Client: Which surface does the binder cover on the sulfur carrier protein ThiS from Bacillaceae? The binder is a designed protein of 81 residues.
The target sequence is: MKVTLNGESVQLPEHITFVSDVLKHYNIHEKIVVVEVNGKILSRLEHENTRLADNDRIEIVHFVGGG
The starting binder is: QELPERGNVSDPEALRIGRLLERALPYILEELLEEFGLDPSEKDEYEVVFVVEEEGGEIRYYLDLIKDGEVVRVEIRPVRQ

Co-folded model of the target and the binder:
């Protein structure tokens, strides 16, 4: 599956189906993450229920504190 | 509505992150404050500033959470290949 992730073309592994699979793939463990798919910002509950398709546009950022 | 910005925000990646944060921040600010040890009930007292810094050819992104002259800086990390 080929998608745009944060403005770059990326080939995702064949087993990735949901947004939550992408987060696992990139080892994102933080409680707070912002995910947008095709212009829609997703709640945390939507991560496990939102299926990805070829040519989807995905923006993902996460937050790290400096103390 | 608009997120105050500092630094070189004309870079394409910075523009995408800034627009994303502008739309997301009302929904995540309380949780963000709580996560970094601040009181989410005080969210309206915080100034939130998107900061873009360049050092040694590397661009870094932050949210500065500002209240009563104190700054808590949170690094924003876009997911990269």
């Amino acid at each position: 599956m080929k998608v745009t992730l944060n403005g770059e073309s990326v080939q995702l592994p064949e087993h990735i189906t949901f947004v939550s699979d992408v987060l696992k793939h990139y080892n994102i463990h933080e409680k707070i993450v912002v995910v947008e798919v095709n212009g829609k910002i997703l709640s945390r509950l939507e991560h496990e229920n939102t299926r990805l398709a070829d040519n989807d546009r995905i923006e993902i950022v996460h937050f790290v504190g400096g103390g | 509505q608009e997120l105050p910005e500092r630094g070189n925000v004309s870079d394409p990646e910075a523009l995408r992150i800034g627009r994303l944060l502008e739309r997301a921040l009302p929904y995540i600010l309380e949780e963000l404050l709580e996560e970094f040890g601040l009181d989410p009930s005080e969210k309206d007292e915080y100034e939130v500033v998107f900061v873009v810094e360049e050092e040694g050819g590397e661009i870094r992104y932050y949210l500065d959470l500002i209240k009563d002259g104190e700054v808590v800086r949170v690094e924003i990390r876009p997911v990269r290949q």

Consultant: It covers a greasy strand surface with charged and polar edges. V34, V61 and F63 of the target form the hydrophobic middle, with I41 and I32 on nearby loops. E36 and E59 add negative charge, the N6 loop lies at one side, and the stretch from H62 to V64 offers its backbone to a partnering strand. The binder lays helix 1 across the middle and pairs strand 3 with that stretch. Structures and binding changes alike are a prediction model's output, not laboratory measurements.

Client: Start with I17→K and I28→M, both in helix 1. I17 only grazes the target's V61, while I28 packs against F63. If you tried the pair in the binder, what outcome for binding would you anticipate?

Consultant: A decline is predicted, so the template stays as it was. K17 still only grazes V61, and M28 reaches V34 as well as F63. Elsewhere, L20 loses V61, F36 loses V64, and V79 loses its backbone hydrogen bond to N6. A charged lysine near a greasy valine may contribute, but the two substitutions can't be separated.

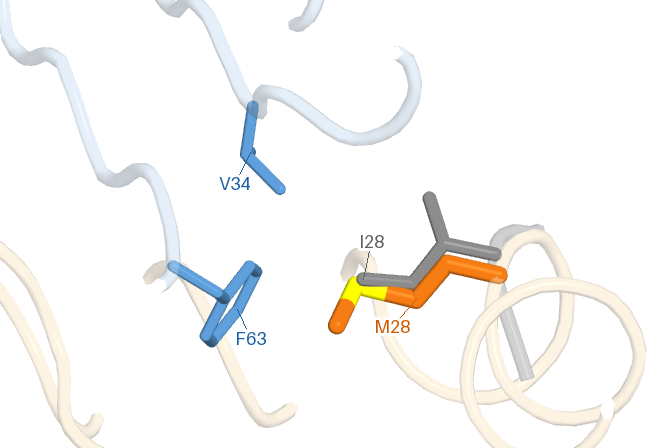
Close-up of I28→M near V34 and F63 of the target, with the old side chain gray, the new one orange and target residues blue. Only one of the repeated predictions is pictured each time, with dashes for its possible hydrogen bonds; the description keeps to bonds found in a majority of the models.

Client: Next, three in helix 1: I17→M, L21→K and F36→Y. I17 grazes V61, L21 packs on F63, and F36 rests on V64 and G65. Does this variant tend to improve or spoil binding to the target?

Consultant: It tends to spoil it, by a large predicted margin, and the template is kept. The model doesn't settle on a trustworthy placement, so new contacts can't be read. One plausible factor is L21→K, which would put a charge where a greasy side chain met F63, though any of the three could matter.

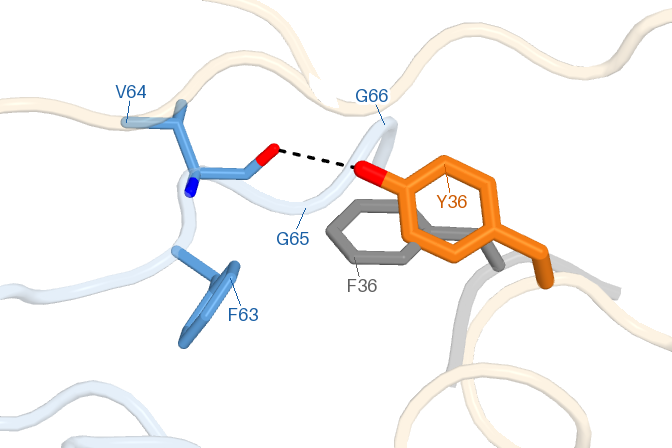
Close-up of F36→Y, with F63, V64, G65 and G66 of the target.

Client: Now R16→K in helix 1 with E75→R in strand 3. R16 forms a salt bridge with E59 and hydrogen-bonds to the backbone of N6. E75 pairs backbone to backbone with V64 and packs on it. True or false: this variant binds the target less tightly than the template does?

Consultant: True, it is predicted to bind less tightly, and it isn't carried forward. K16 keeps both polar contacts and also packs on E59. R75 keeps the backbone pairing but not the packing on V64, and the binder's L63 loses F63. Those small losses may contribute, but they don't fully explain the result.

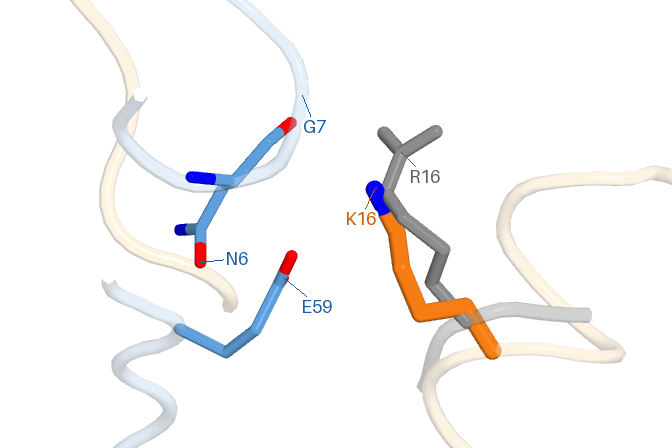
Close-up of R16→K beside N6, G7 and E59 of the target.

Client: Staying in strand 3, take I76→V and R77→M. I76 packs on V61 and F63. R77 pairs its backbone with H62 and packs on H62 and V64. Would one anticipate this variant to bind the target less well than the template?

Consultant: No; better binding is anticipated by the model, and this variant becomes the new template. V76 still covers V61 and F63. M77 keeps the pairing and its packing on H62, but gives up V64. The contacts show no clear gain; perhaps an uncharged side chain simply suits position 77 better than arginine.

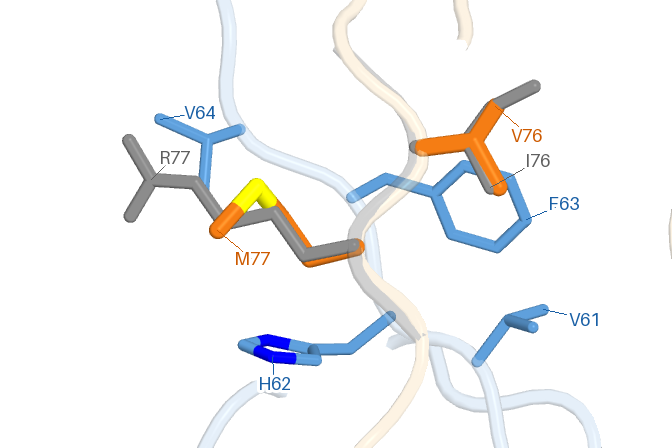
Close-up of R77→M and I76→V, with V61, H62, F63 and V64 of the target.

Client: On that template, consider L32→Y in helix 1 and Q81→K in the end loop. L32 packs on I32 and F63; Q81 packs on V10. True or false: relative to the template, this pair would favor binding to the target?

Consultant: False; it is predicted to disfavor binding strongly, and the template stands. Y32 still meets I32 and F63, and K81 trades V10 for a salt bridge with E8. Around them, though, L20 loses I41, R23 loses the backbone of G39, and I28 loses F63, while I17, L20 and A24 pick up new neighbors. The bulkier tyrosine may have disturbed the helix's fit, although Q81→K came with it.

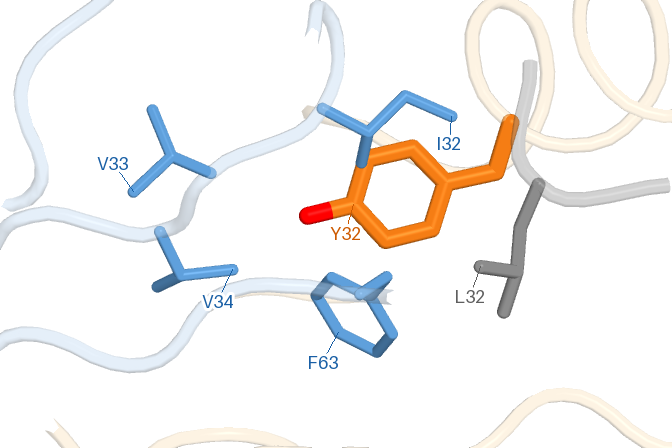
Close-up of L32→Y, with I32, V33, V34 and F63 of the target.

Client: What about R23→Y, E75→K and R80→N? R23, in helix 1, forms a salt bridge with E36, hydrogen-bonds to the backbone of G39 and packs on I41. E75 now has only its backbone pairing with V64, and R80, in the end loop, grazes Y26. Would this help or hurt the interaction with the target?

Consultant: Hurt, according to the prediction, so nothing carries forward. Y23 keeps I41 but loses both polar contacts. K75 keeps its pairing and adds packing on V64, while N80 grazes Y26 as before. The lost polar contacts are the most visible change, but with three substitutions together they can't be given the blame.

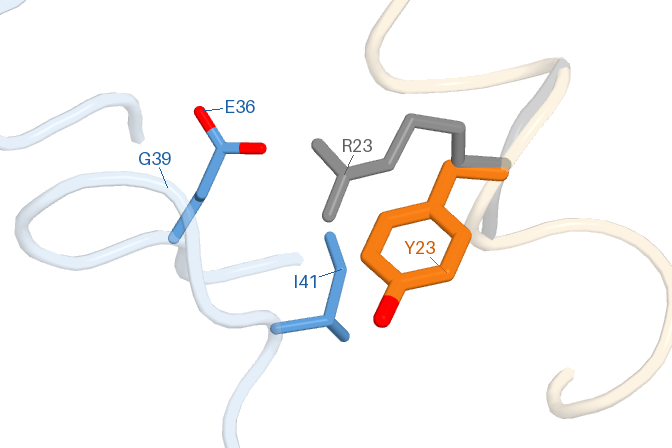
Close-up of R23→Y, with E36, G39 and I41 of the target.

Client: Another set: E35→L in helix 1, M77→A in strand 3 and V79→L in the following loop. E35 packs on I32, and M77 pairs with and packs on H62. V79 makes backbone hydrogen bonds with N6 and I60 and packs on Y26, I28 and I60. What outcome for binding would you anticipate?

Consultant: A predicted decline; the template is unchanged. L35 and A77 keep their contacts. L79 adds L5 to its greasy neighbors but loses both backbone hydrogen bonds. F36 also leaves F63 and V64, and L63 leaves F63. The bigger leucine at 79 may not sit well where the backbone must come close, though the other two changes cloud that.

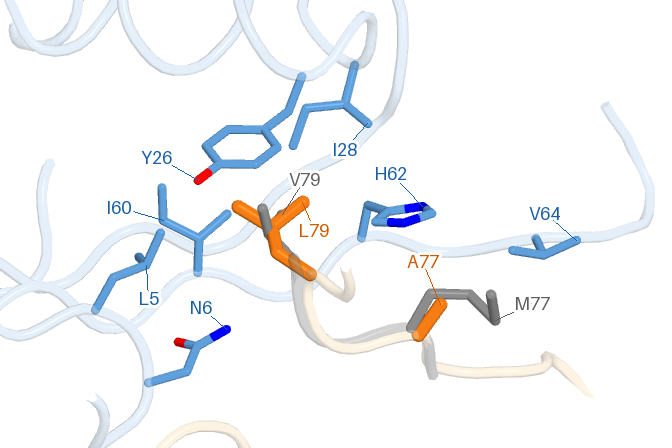
Close-up of V79→L and M77→A, with L5, N6, Y26, I28, I60, H62 and V64 of the target.

Client: In helix 1, take L20→D, L21→R and R23→Q. L20 packs on V34, E36, I41 and V61, L21 on F63, and R23 makes the E36, G39 and I41 contacts already described. Does this variant tend to improve or spoil binding?

Consultant: It tends to spoil it, and the predicted loss is large. The template remains. D20 and Q23 merely brush I41, and R21 has no lasting contact. F36 loses F63 and V64, and V79 loses I28, against one gain, I28 on the target's I32. Charged side chains probably fit poorly in this greasy center, and D20 would also sit near acidic E36.

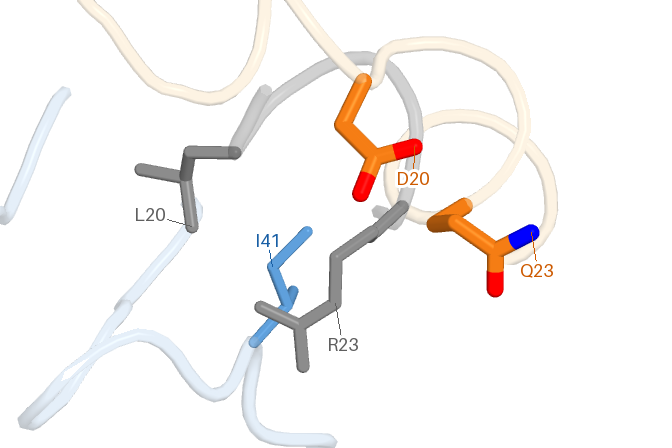
Close-up of L20→D and R23→Q near I41 of the target, with the old binder laid onto the new pose.

Client: Then L20→G with E13→Q and Q81→R. L20's contacts are as before, E13 in helix 1 has no steady contact, and Q81 packs on V10. True or false: this variant binds less tightly than the template does?

Consultant: True, the model expects weaker binding, and the template holds. G20 only skims V34, E36 and I41. Q13 grazes N6, and R81 leaves V10 to brush Y26. I17 gains V61, but I28 loses V34 and V79 loses I28. Glycine has no side chain to fill the space leucine occupied, which is a likely part of the loss.

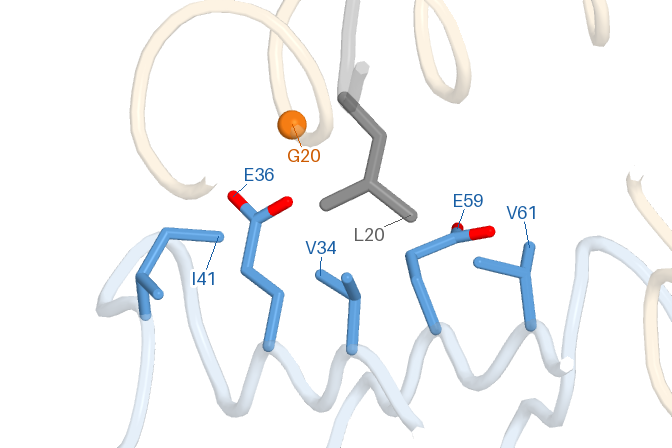
Close-up of L20→G, with V34, E36, I41, E59 and V61 of the target.

Client: Next, R16→N and E75→Y. R16 bridges E59 and the backbone of N6, and E75 pairs with V64. Would one anticipate this variant to bind less well than the template?

Consultant: Yes, weaker binding is anticipated by the model, and the template is retained. N16 hydrogen-bonds to E59 but loses the salt bridge and N6. Y75 keeps its pairing and adds packing on V64, while I28 loses V34. Asparagine is shorter and uncharged, so it probably can't replace arginine here.

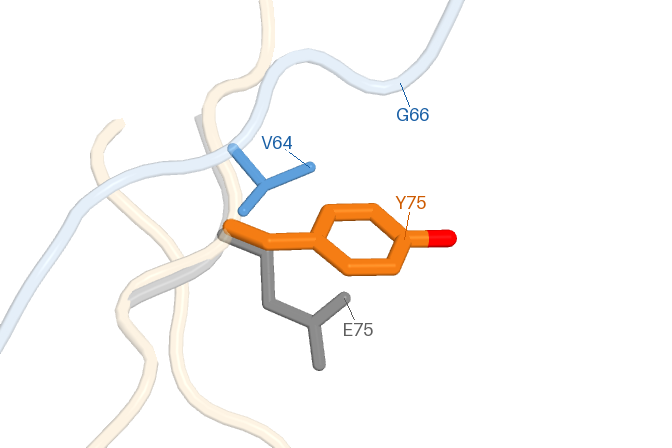
Close-up of E75→Y, with V64 and G66 of the target.

Client: Consider R23→F with F36→V, both in helix 1. R23 has its E36, G39 and I41 contacts; F36 packs on F63, V64 and G65. True or false: relative to the template, this would favor binding?

Consultant: False; predicted binding is about the same, so the template stays. F23 keeps only I41, and V36 only G65. V79 loses I28, but V74 gains G65 and the binder's R19 forms a salt bridge with E36. That replacement bridge may offset part of what R23 gave up.

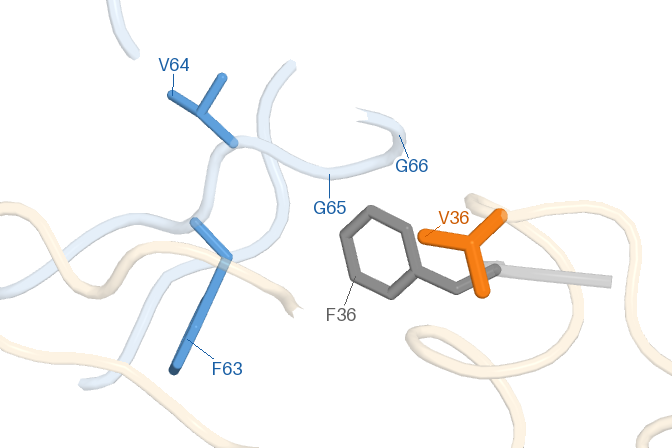
Close-up of F36→V, with F63, V64, G65 and G66 of the target.

Client: And R16→I with E35→L? R16 holds E59 and N6, and E35 packs on I32. Would that help or hurt the interaction?

Consultant: Hurt, by the model's estimate; it isn't adopted. I16 barely meets E59. L35 keeps I32 and adds G65, while F36 loses F63. An uncharged, greasy isoleucine can't answer the charge of E59, which probably matters, though E35→L may contribute.

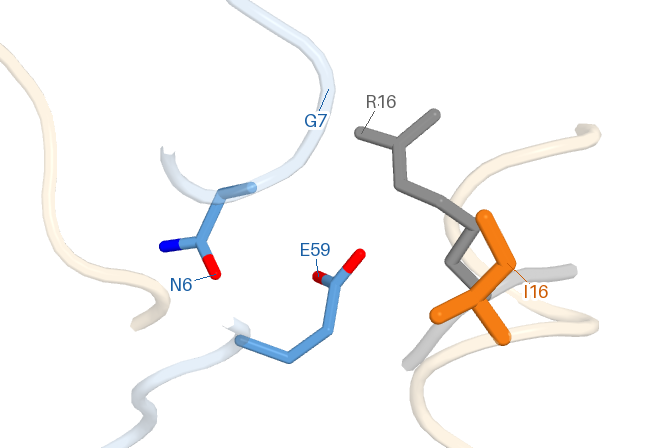
Close-up of R16→I, with N6, G7 and E59 of the target.

Client: Now L63→F in strand 2 and M77→D in strand 3. L63 packs on the target's F63, and M77 pairs with and packs on H62. What outcome would you anticipate?

Consultant: A large predicted decline, leaving the template in place. The binder's F63 still packs on the target's F63, and D77 even adds a hydrogen bond to H62. I17 gains V61, but R23 loses G39, and F36 loses F63 and V64. The acidic side chain or the larger aromatic could be responsible; the contacts don't say which.

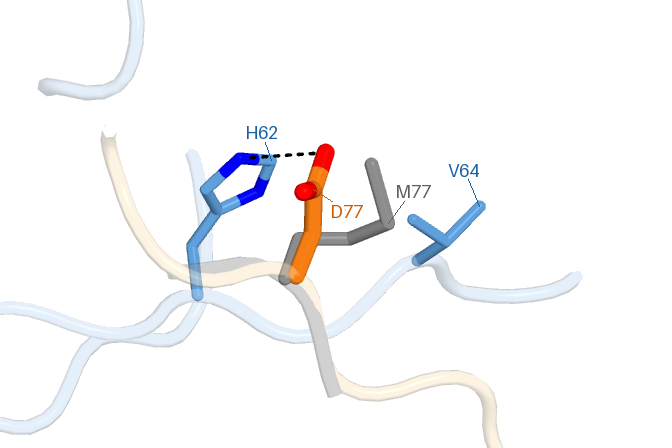
Close-up of M77→D, with H62 and V64 of the target.

Client: Try R16→Y with V76→M. R16 has its N6 and E59 contacts, and V76 packs on V61 and F63. Does the pair tend to improve or spoil binding?

Consultant: It tends to spoil it, with a large predicted loss, so the template is kept. Y16 packs on N6 and E59 without the salt bridge. M76 keeps both its neighbors and A24 gains I41, but L21 loses F63, and F36 loses F63 and V64. Losing the positive charge opposite E59 is a reasonable suspect, not a proven one.

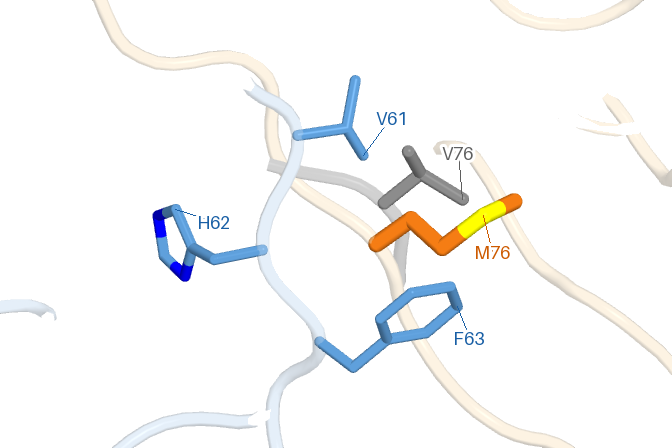
Close-up of V76→M, with V61, H62 and F63 of the target.

Client: Here is R23→Y again, now with V74→L in strand 3. R23's contacts are unchanged, and V74 packs on F63. True or false: this variant binds less tightly than the template does?

Consultant: False; predicted binding is roughly equal, and the template doesn't change. Y23 keeps I41 alone, and L74 swaps F63 for light touches on V64 and G65. I28 loses V34 and V79 loses I28. The contacts show mostly losses, so they don't explain why binding holds level.

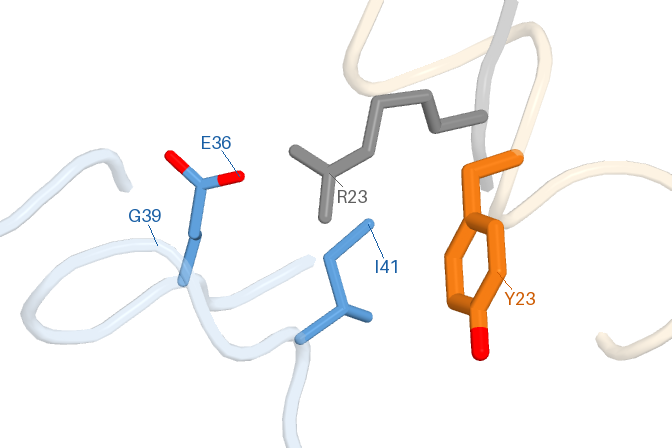
Close-up of R23→Y in this variant, with E36, G39 and I41 of the target.

Client: Next, E42→L, V74→I and M77→I. E42 sits in a loop without steady contact, V74 packs on F63, and M77 pairs with and packs on H62. Would one anticipate weaker binding than the template's?

Consultant: No; the model anticipates better binding, and this variant becomes the template. L42 still touches nothing steadily, I74 stays on F63, and I77 keeps its pairing and H62. L63 loses F63. The contacts don't explain the gain, though both strand positions remain greasy.

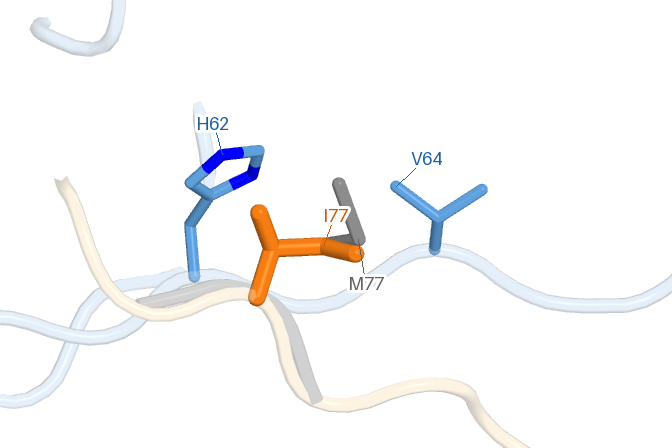
Close-up of M77→I, with H62 and V64 of the target.

Client: On that template, take A24→L and F36→N in helix 1. A24 packs on V34, and F36 on F63, V64 and G65. True or false: this pair would favor binding?

Consultant: False; it is predicted to disfavor binding strongly, and the template survives. L24 reaches V34 and I41, but N36 only grazes G65 and G66. L63 regains F63, I77 gains V64 and E35 gains K31, while I28 loses V34. Polar asparagine is a poor match for greasy F63, a likely factor alongside the larger residue at 24.

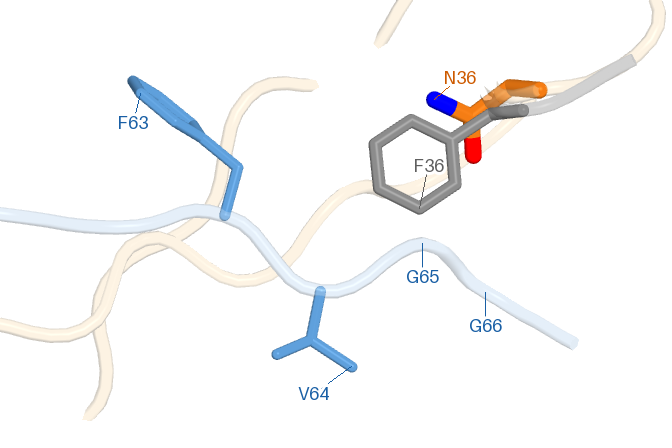
Close-up of F36→N, with F63, V64, G65 and G66 of the target.

Client: Which design stands as the overall best?

Consultant: The one carrying E42→L, V74→I, I76→V and R77→I, predicted to bind better than the start.
The final binder is: QELPERGNVSDPEALRIGRLLERALPYILEELLEEFGLDPSLKDEYEVVFVVEEEGGEIRYYLDLIKDGEVVRIEVIPVRQ

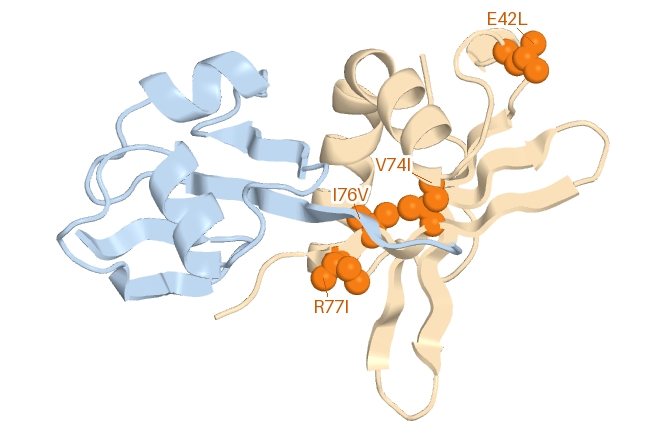
The whole final complex, with the target pale blue, the binder pale orange and the side chains that differ from the start as orange spheres.

Client: So what does this target want from a binder?

Consultant: The predictions favor a greasy helix face with a positive charge at its edge. Keep leucine at 20, 21 and 32 to cover V34, I41, V61, F63 and I32; charged replacements at 20 and 21, glycine at 20 and tyrosine at 32 all appear in weaker variants. Keep arginine at 16 for E59 and N6, since lysine, asparagine, isoleucine and tyrosine all come with predicted losses.

Client: And where is there more freedom?

Consultant: Position 23 seems more forgiving: phenylalanine and tyrosine each appear in a variant that holds level, though tyrosine also appears in a weaker one. At 36, valine is tolerated in one pairing, while asparagine and tyrosine accompany large losses. In strand 3, keep the backbone pairing with H62 and V64, and favor isoleucine at 74 and 77 and valine at 76. Avoid aspartate at 77, and be wary of alanine there. Valine at 79 is the safer choice, because leucine coincides with lost backbone hydrogen bonds. Most of these substitutions were tried in company, so treat them as leanings, not rules.